The target is lipoprotein NlpC from Bacteroidota, and the sequence used here may cover just one domain of it. Its binding site is a patch of loops, strands and a short helical stretch, where tyrosines sit among polar and charged side chains.

Target sequence: MRFFVSLLLSLALLLTGCHSSKKADRKQKHKTERSTGKTVPKEANKVIKTALTYEGTKYKYGGITKKGIDCSGLMYVSFKEAGIELPRSSYEQSKSFKAIKLSEVQKGDLVFFATGNDKNKISHVGLVIEVSKAKDIYFIHATTQRGVCKDWLSQEYYKERYVKAVRVL

The starting design is a helical minibinder of 78 residues: QQPAPESLFTPLEREVLRQLDGIERHYRQFKANGQEEEAERARLQQEEAVSMAENPRYPEYQSPLFKAELRRRLRQLQ

A model of the two together, with the target as the first chain:
Amino acid sequence: MRFFVSLLLSLALLLTGCHSSKKADRKQKHKTERSTGKTVPKEANKVIKTALTYEGTKYKYGGITKKGIDCSGLMYVSFKEAGIELPRSSYEQSKSFKAIKLSEVQKGDLVFFATGNDKNKISHVGLVIEVSKAKDIYFIHATTQRGVCKDWLSQEYYKERYVKAVRVL
Amino acid sequence: QQPAPESLFTPLEREVLRQLDGIERHYRQFKANGQEEEAERARLQQEEAVSMAENPRYPEYQSPLFKAELRRRLRQLQ
Repeated sequence: MRFFVSLLLSLALLLTGCHSSKKADRKQKHKTERSTGKTVPKEANKVIKTALTYEGTKYKYGGITKKGIDCSGLMYVSFKEAGIELPRSSYEQSKSFKAIKLSEVQKGDLVFFATGNDKNKISHVGLVIEVSKAKDIYFIHATTQRGVCKDWLSQEYYKERYVKAVRVL
Repeated sequence: QQPAPESLFTPLEREVLRQLDGIERHYRQFKANGQEEEAERARLQQEEAVSMAENPRYPEYQSPLFKAELRRRLRQLQ
């Protein structure tokens, strides 16, 4: 038990959230262990709440404020408010955490896209805010054309460009 | 292939072009500093903007003039 908790907390957040994360994780796991085996961490709601406060913010390359923000910047500020430091670029974000199957995606996970021709060149990221009963994925992201907005993964443009999902929390 | 006058673009199109100006400036700074990986990441954001203008969900960005200008700007980033 101590090994699992220590291992889970050592990944990137060991020094910042170990006390409350340990208690919350153990409590959540204990309550839901028999039903589904899936739990949405309490931190996911905080991250999503932060990201939603940016809805409508204009796009700005390298931006991390309400005056302008880019796709990986939105993830950076949203997770930072929950005590989690992400790498700044979407490419590094995609490589820094456990990859998960699309069928296992839940609220708080990150979804990544390649918007050019090379699928090895991740260029875009969104934060999952809802998974529908039909298993469609609703995500918030920053776009050059619409700023911070919400889209469904089933939209053909994003479906065709989807590369991977990762779990930060 | 000369840039089209700004007056030929809608306010929405001009806002996108202003965001691309920022990307292009960062790209040139990174290239001048020998920061090739950062320059490539900036170029990919420009490429994203071009591909998103071709998303049919957003008809306000489907003008042939605007799309041509986006492609011209991407070609300037070698």

Every structure and outcome below is a computed prediction, and none has been tested at the bench.

At the start, the binder's first helix lies against target Tyr59 and Tyr61. Its second helix runs past target Lys121, His124 and Tyr157, and the following loop meets target Gln145 and Arg146. The binder has a Tyr61 of its own, so watch which chain is meant. Each round alters the working design, the best one so far, and is judged against it.

We begin with Glu38Asp, which shortens a second-helix glutamate that only grazes target Tyr61. True or false: this makes very little difference to binding? False; predicted binding deteriorates sharply. The variant has no reliable placement on the target. Aspartate is less comfortable in helices than glutamate, which may matter, but so faint a contact does not explain the drop. The starting design stays.

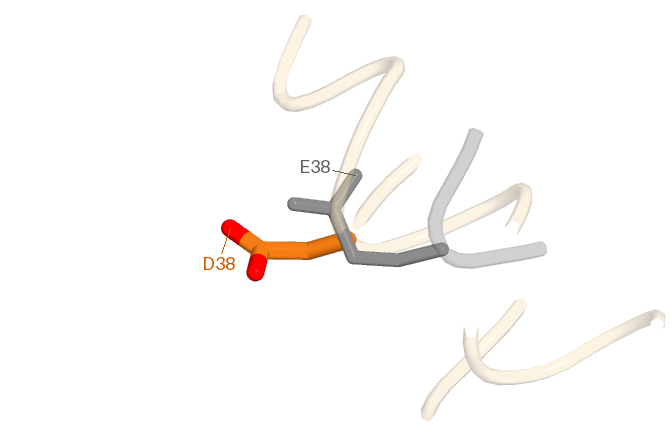
Glu38Asp has no target residue near enough to draw; close-ups show the old side chain in gray, the new one in orange and any target residues in blue. The close-ups each come from a single predicted structure, whose polar contacts are dashed; the discussion ignores those that don't recur across predictions.

Next comes Ala42Ile/Glu48Ile/Met52Leu/Tyr61Arg. In the second helix, Ala42 rests on target Tyr61, Glu48 touches target Thr115 and hydrogen-bonds to His124, and Met52 nestles among target Thr143, Gln145 and Tyr157. In the loop, binder Tyr61 lies against target Gln145 and bonds to its backbone. Is the combination harmful or helpful? Very harmful, according to the prediction, and it is dropped. No trustworthy pose emerges. Crowding or lost hydrogen bonds could be responsible, but the blame cannot be pinned on any single change.

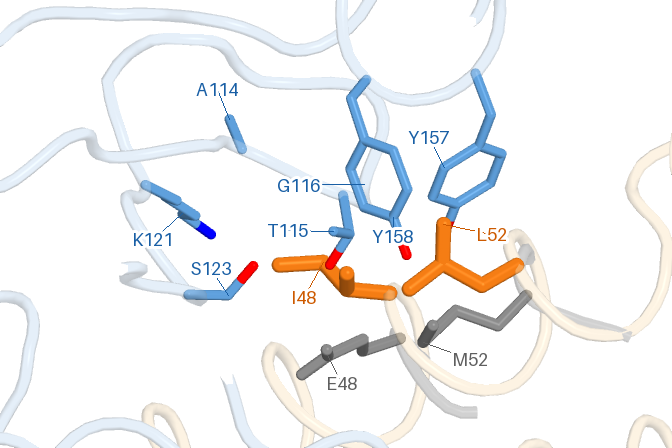
Met52Leu and Glu48Ile are laid onto the earlier design's pose, near target residues including Thr115, Lys121, Ser123 and Tyr157.

Ser63Ala removes a hydroxyl from a binder loop residue that has no lasting contact with the target. Does it reduce affinity? No, predicted affinity stays about where it was. Alanine finds no steady partner either, and binder Gln19 stops leaning on target Tyr59 at no evident cost. The hydroxyl seems dispensable, but with nothing gained, the working design keeps its serine.

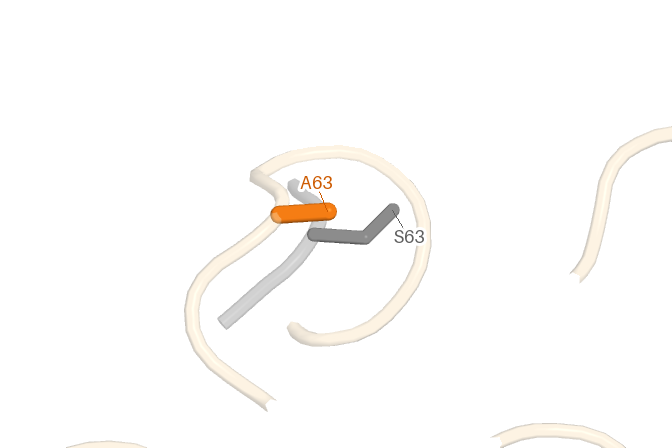
Ser63Ala is shown with no target residue close enough to draw.

In Glu38Asp/Glu54Arg/Gln62Asn/Phe66Tyr, only Glu38 starts with even a glancing contact, to target Tyr61. Binder Glu54 in the second helix, Gln62 in the loop and Phe66 in the third helix have no consistent partners on the target. Is binding lost? Yes, modelled binding declines, and the set is discarded. The pose is too uncertain to read. Glu38Asp is a suspect because it hurts alone, though the effects of its companions are unknown.

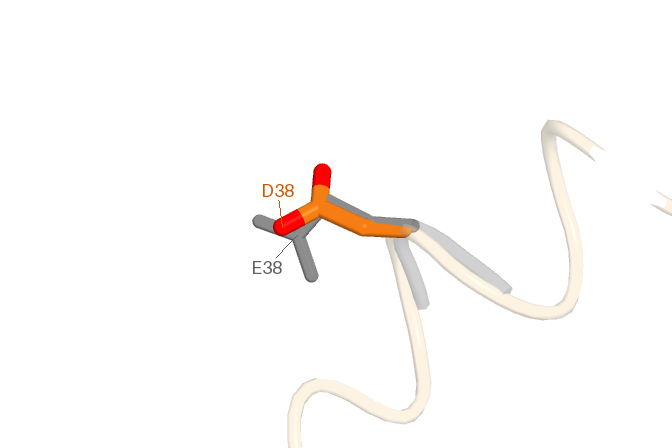
Glu38Asp from this combination is laid onto the earlier design's pose, with no target residue in drawing range.

Glu48Asp shortens the second-helix side chain that lies against target Thr115 and His124 and hydrogen-bonds to the histidine. What's the call: keep, cut or indifferent? Keep; predicted binding improves greatly, and this becomes the working design. Asp48 lets go of His124 and hydrogen-bonds to Thr115. Binder Ser51 gains a hydrogen bond to target Arg161, while binder Glu15 comes away from target Lys58. In this setting, the shorter acid may let the helix settle more favorably among its polar partners.

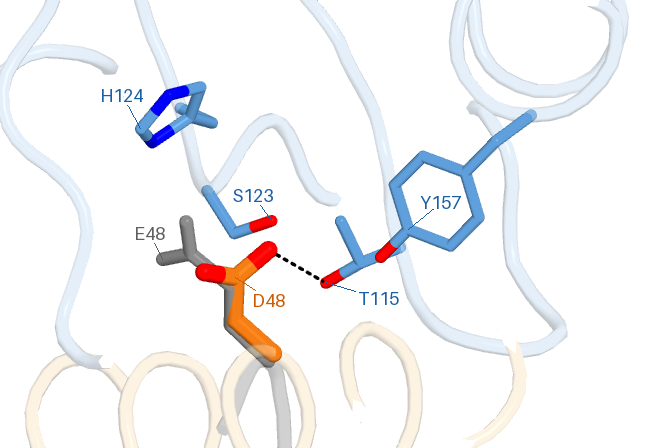
Glu48Asp is shown with target Thr115, Ser123, His124 and Tyr157.

Tyr61Phe takes the hydroxyl off the binder's loop tyrosine, which rests on target Gln145 and hydrogen-bonds to its backbone. True or false: binding hardly moves? False; computed binding weakens, so tyrosine stays. The ring still meets Gln145, but the hydrogen bond is gone. Nearby, binder Asn55 and Tyr58 lose hydrogen bonds to target Gln155 and Arg146 respectively, and backbone bonds to Gln145 and Arg146 rearrange. That trade appears unfavorable here.

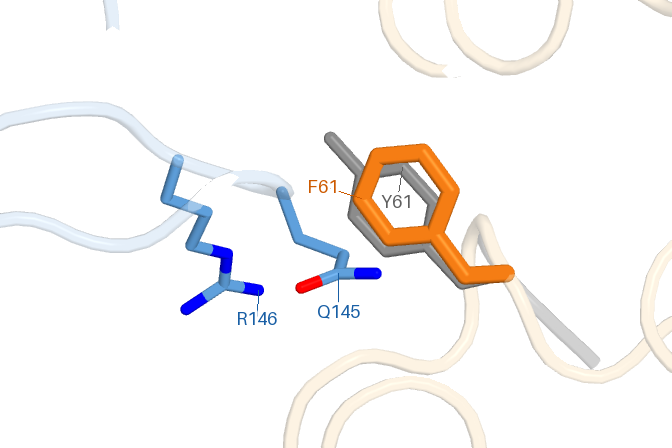
Binder Tyr61Phe is shown beside target Gln145 and Arg146.

Glu38Asp now goes into the design carrying Asp48, where Glu38 still just brushes target Tyr61. Harmful or helpful? Harmful, apparently: predicted binding falls, and the change is left behind. Asp38 keeps the same faint touch, yet distant contacts reshuffle, with binder Asn55 and Tyr58 again losing their bonds to target Gln155 and Arg146. This suggests an indirect effect, perhaps passed along the helix.

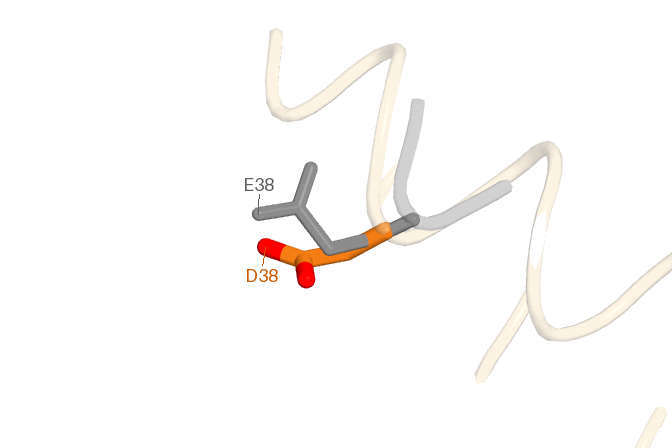
Glu38Asp is shown without target residues, as none lies close enough.

The next round is Leu12Lys/Met52Leu/Tyr61Phe/Gln62Asn. Leu12 in the first helix and Gln62 in the loop make no persistent target contact. Met52 sits against target Thr143, Gln145 and Tyr157, and binder Tyr61 holds target Gln145 through packing and a hydrogen bond. Does this set reduce affinity? No, it raises predicted affinity, and all four changes enter the working design.

Leu52 packs against the same neighbors as methionine, Phe61 stays on Gln145 without the hydrogen bond, and Lys12 and Asn62 remain unengaged. The backbones of binder Ala49 and Arg57 gain bonds to target Gln145 and Arg146, while other bonds go, including that from binder Gln45 to target Tyr59. Leucine may fill its niche with less flexibility than methionine, but nothing isolates its effect. Since Tyr61Phe hurts alone, the gain presumably comes from its companions or from the combination.

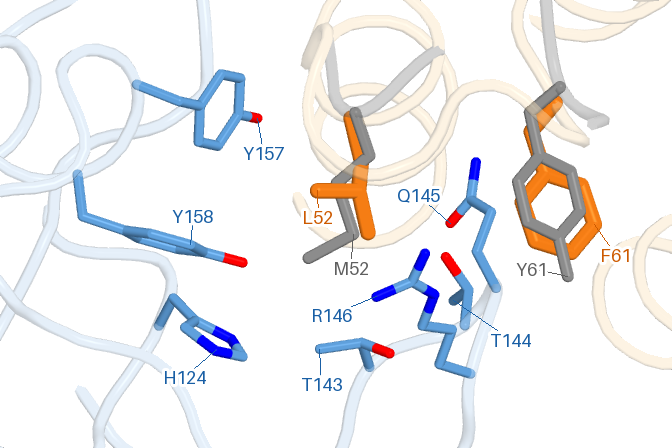
Met52Leu and Tyr61Phe are shown among target residues including Thr143, Gln145, Arg146 and Tyr157.

Glu38Asp is applied to this updated design too, with Glu38 still at the fringe of target Tyr61. Is binding lost? Yes, it is predicted to fall steeply, and glutamate stays. No dependable pose is found. The same change has now hurt in three backgrounds, which fits a cost to the helix better than the loss of a particular contact.

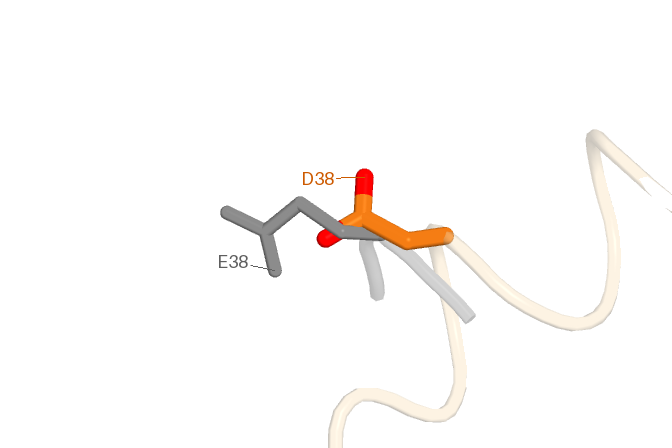
Glu38Asp appears in close-up, with no target residue near enough to include.

Tyr58Lys replaces a binder loop tyrosine that lies across target Gln145 and Arg146 and hydrogen-bonds to target Asp151 and Tyr158. Keep, cut or indifferent? Cut; modelled binding is far worse. The variant cannot be placed with any certainty. Lysine could in principle pair with Asp151, but it lacks the broad ring and would bring positive charge near Arg146. This spot probably suits a flat side chain with a polar tip.

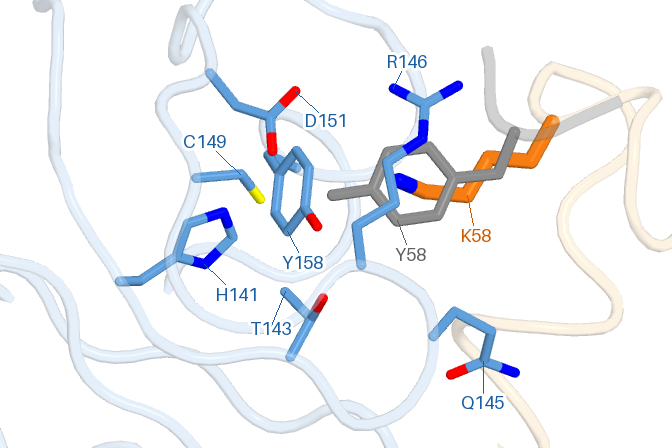
Tyr58Lys is laid onto the earlier design's pose, near target residues including Gln145, Arg146, Asp151 and Tyr158.

Phe61Pro puts proline in place of the binder loop ring that rests on target Gln145. True or false: binding is much the same? False; predicted binding drops a long way, and the change is rejected. Pro61 makes no stable contact, and the binder shifts. Binder Asp48 picks up target His124, but binder Gln45 and Ser51 lose their bonds to target Ser123 and Arg161. Losing the ring probably unseats the loop, and proline's constrained backbone may add to the trouble.

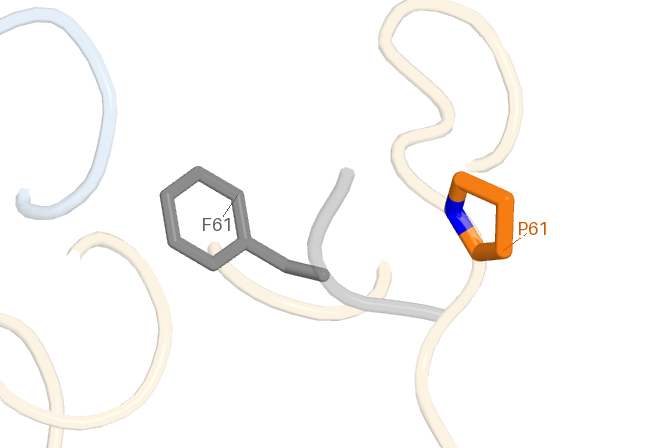
Phe61Pro is shown with the old binder laid onto the new pose and no target residue close enough to draw.

Phe61Gln swaps that same ring on target Gln145 for a flexible, polar side chain. Does it harm or help? It appears to harm predicted binding badly, so Phe61 remains. Gln61 finds no lasting partner, and the pose moves again. Some contacts form elsewhere, but binder Tyr58 leaves target Gln145 and binder Glu60 loses a salt bridge to target Arg146. With two such different replacements failing, the missing aromatic ring is the likely common cause.

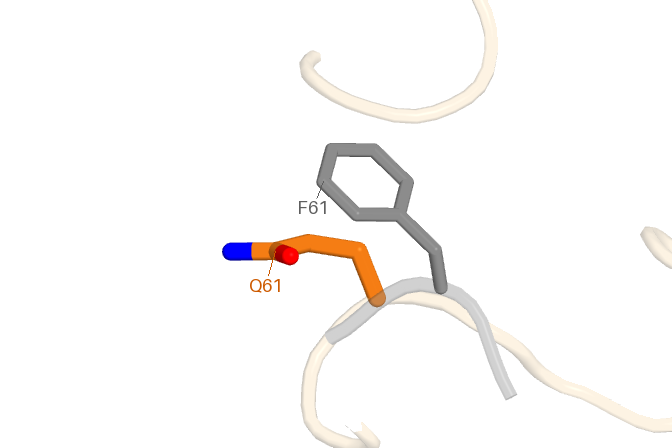
Phe61Gln is shown with the old binder overlaid on the new pose and no target residue in drawing range.

Val16Leu enlarges a first-helix side chain that also touches target Gln145. Does it reduce affinity? Yes, computed affinity goes down, and valine is retained. Leu16 reaches target Thr144 as well as Gln145, but binder Tyr58 loses its hydrogen bond to target Asp151. The added bulk may nudge the interface enough to cost more than the extra packing earns.

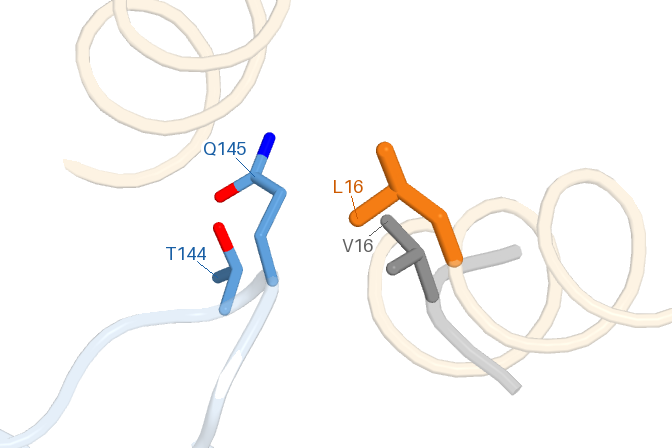
Val16Leu is shown beside target Thr144 and Gln145.

Glu15Leu/Ala49Asn/Ala53Ser/Phe61Ser spans two helices and the loop. Glu15 skims target Lys58, while Ala49 sits against target Thr144 and bonds through its backbone to Gln145. Ala53 only brushes that glutamine, and Phe61 rests on it. Is binding lost? Yes, the predicted loss is large, and none of these changes is kept. There is no credible pose to inspect. Removing the ring fits the earlier failures at position 61, and asparagine may crowd Thr144, but the effects cannot be separated.

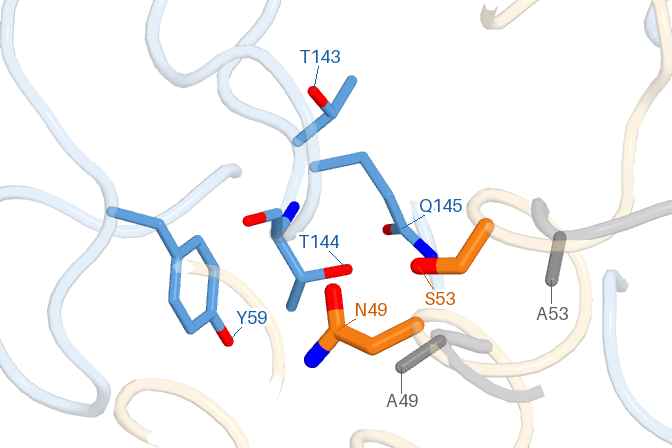
Ala49Asn and Ala53Ser are laid onto the earlier design's pose, with target Tyr59, Thr143, Thr144 and Gln145.

Asp48Glu lengthens the second-helix acid that hydrogen-bonds to target Thr115, restoring the original residue. Your call: keep, cut or indifferent? Keep; predicted binding improves, and the working design takes the change. Glu48 now touches and hydrogen-bonds to both Thr115 and His124 of the target. Binder Leu44 and Ser51 gain packing against target Ser123 and Tyr157, though Ser51 releases target Arg161 and binder Ala49 loses its hold on target Thr144 and Gln145. The reverse change helped earlier, so the preferred length seems to depend on context: the four intervening changes may position glutamate to serve both partners.

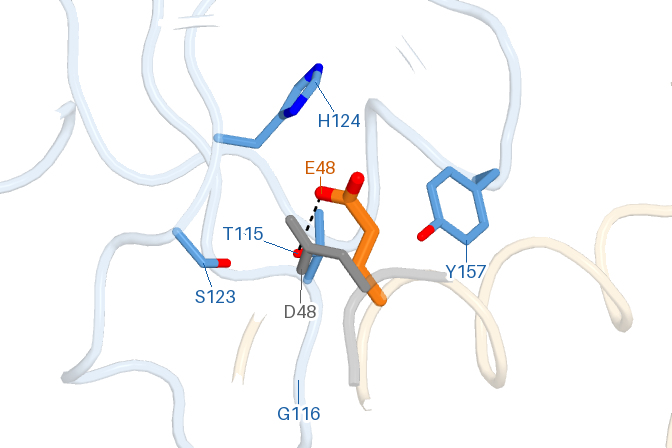
Asp48Glu is shown with target Thr115, Gly116, Ser123, His124 and Tyr157.

That leaves the best design overall, which differs from the start by Leu12Lys/Met52Leu/Tyr61Phe/Gln62Asn. It is predicted to bind far better than the starting design, with a confidently modelled interface.

Final sequence: QQPAPESLFTPKEREVLRQLDGIERHYRQFKANGQEEEAERARLQQEEAVSLAENPRYPEFNSPLFKAELRRRLRQLQ

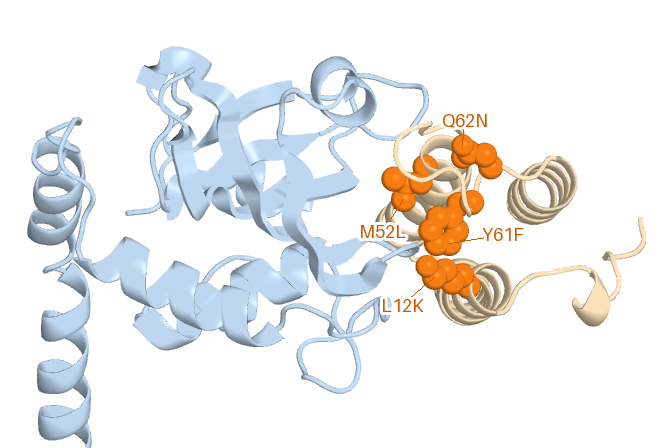
The final complex is shown with the target in pale blue, the binder in pale orange and the side chains that differ from the start as orange spheres.

So what does this target want from a binder? The predictions favor a helix that combines polar contacts with snug packing. Binder position 48 suits an acid facing target Thr115 and His124, with glutamate preferred in the final setting and aspartate in the original one. Position 52 carries a hydrophobic side chain against target Gln145 and Tyr157, leucine in the best design. Binder Ile23, His26, Ala42 and Gln45 surround target Tyr61, binder Glu40 pairs with target Lys121, and binder Ser51 bonds to target Tyr157, though none of these was varied alone.

In the binder's loop, the predictions favor aromatic rings: tyrosine at 58 to meet target Arg146 and Asp151, and phenylalanine or tyrosine at 61, depending on the surrounding sequence, to cover target Gln145. They argue against removing either ring, against enlarging binder Val16 to leucine, and against aspartate at binder position 38, even though that residue hardly reaches the target.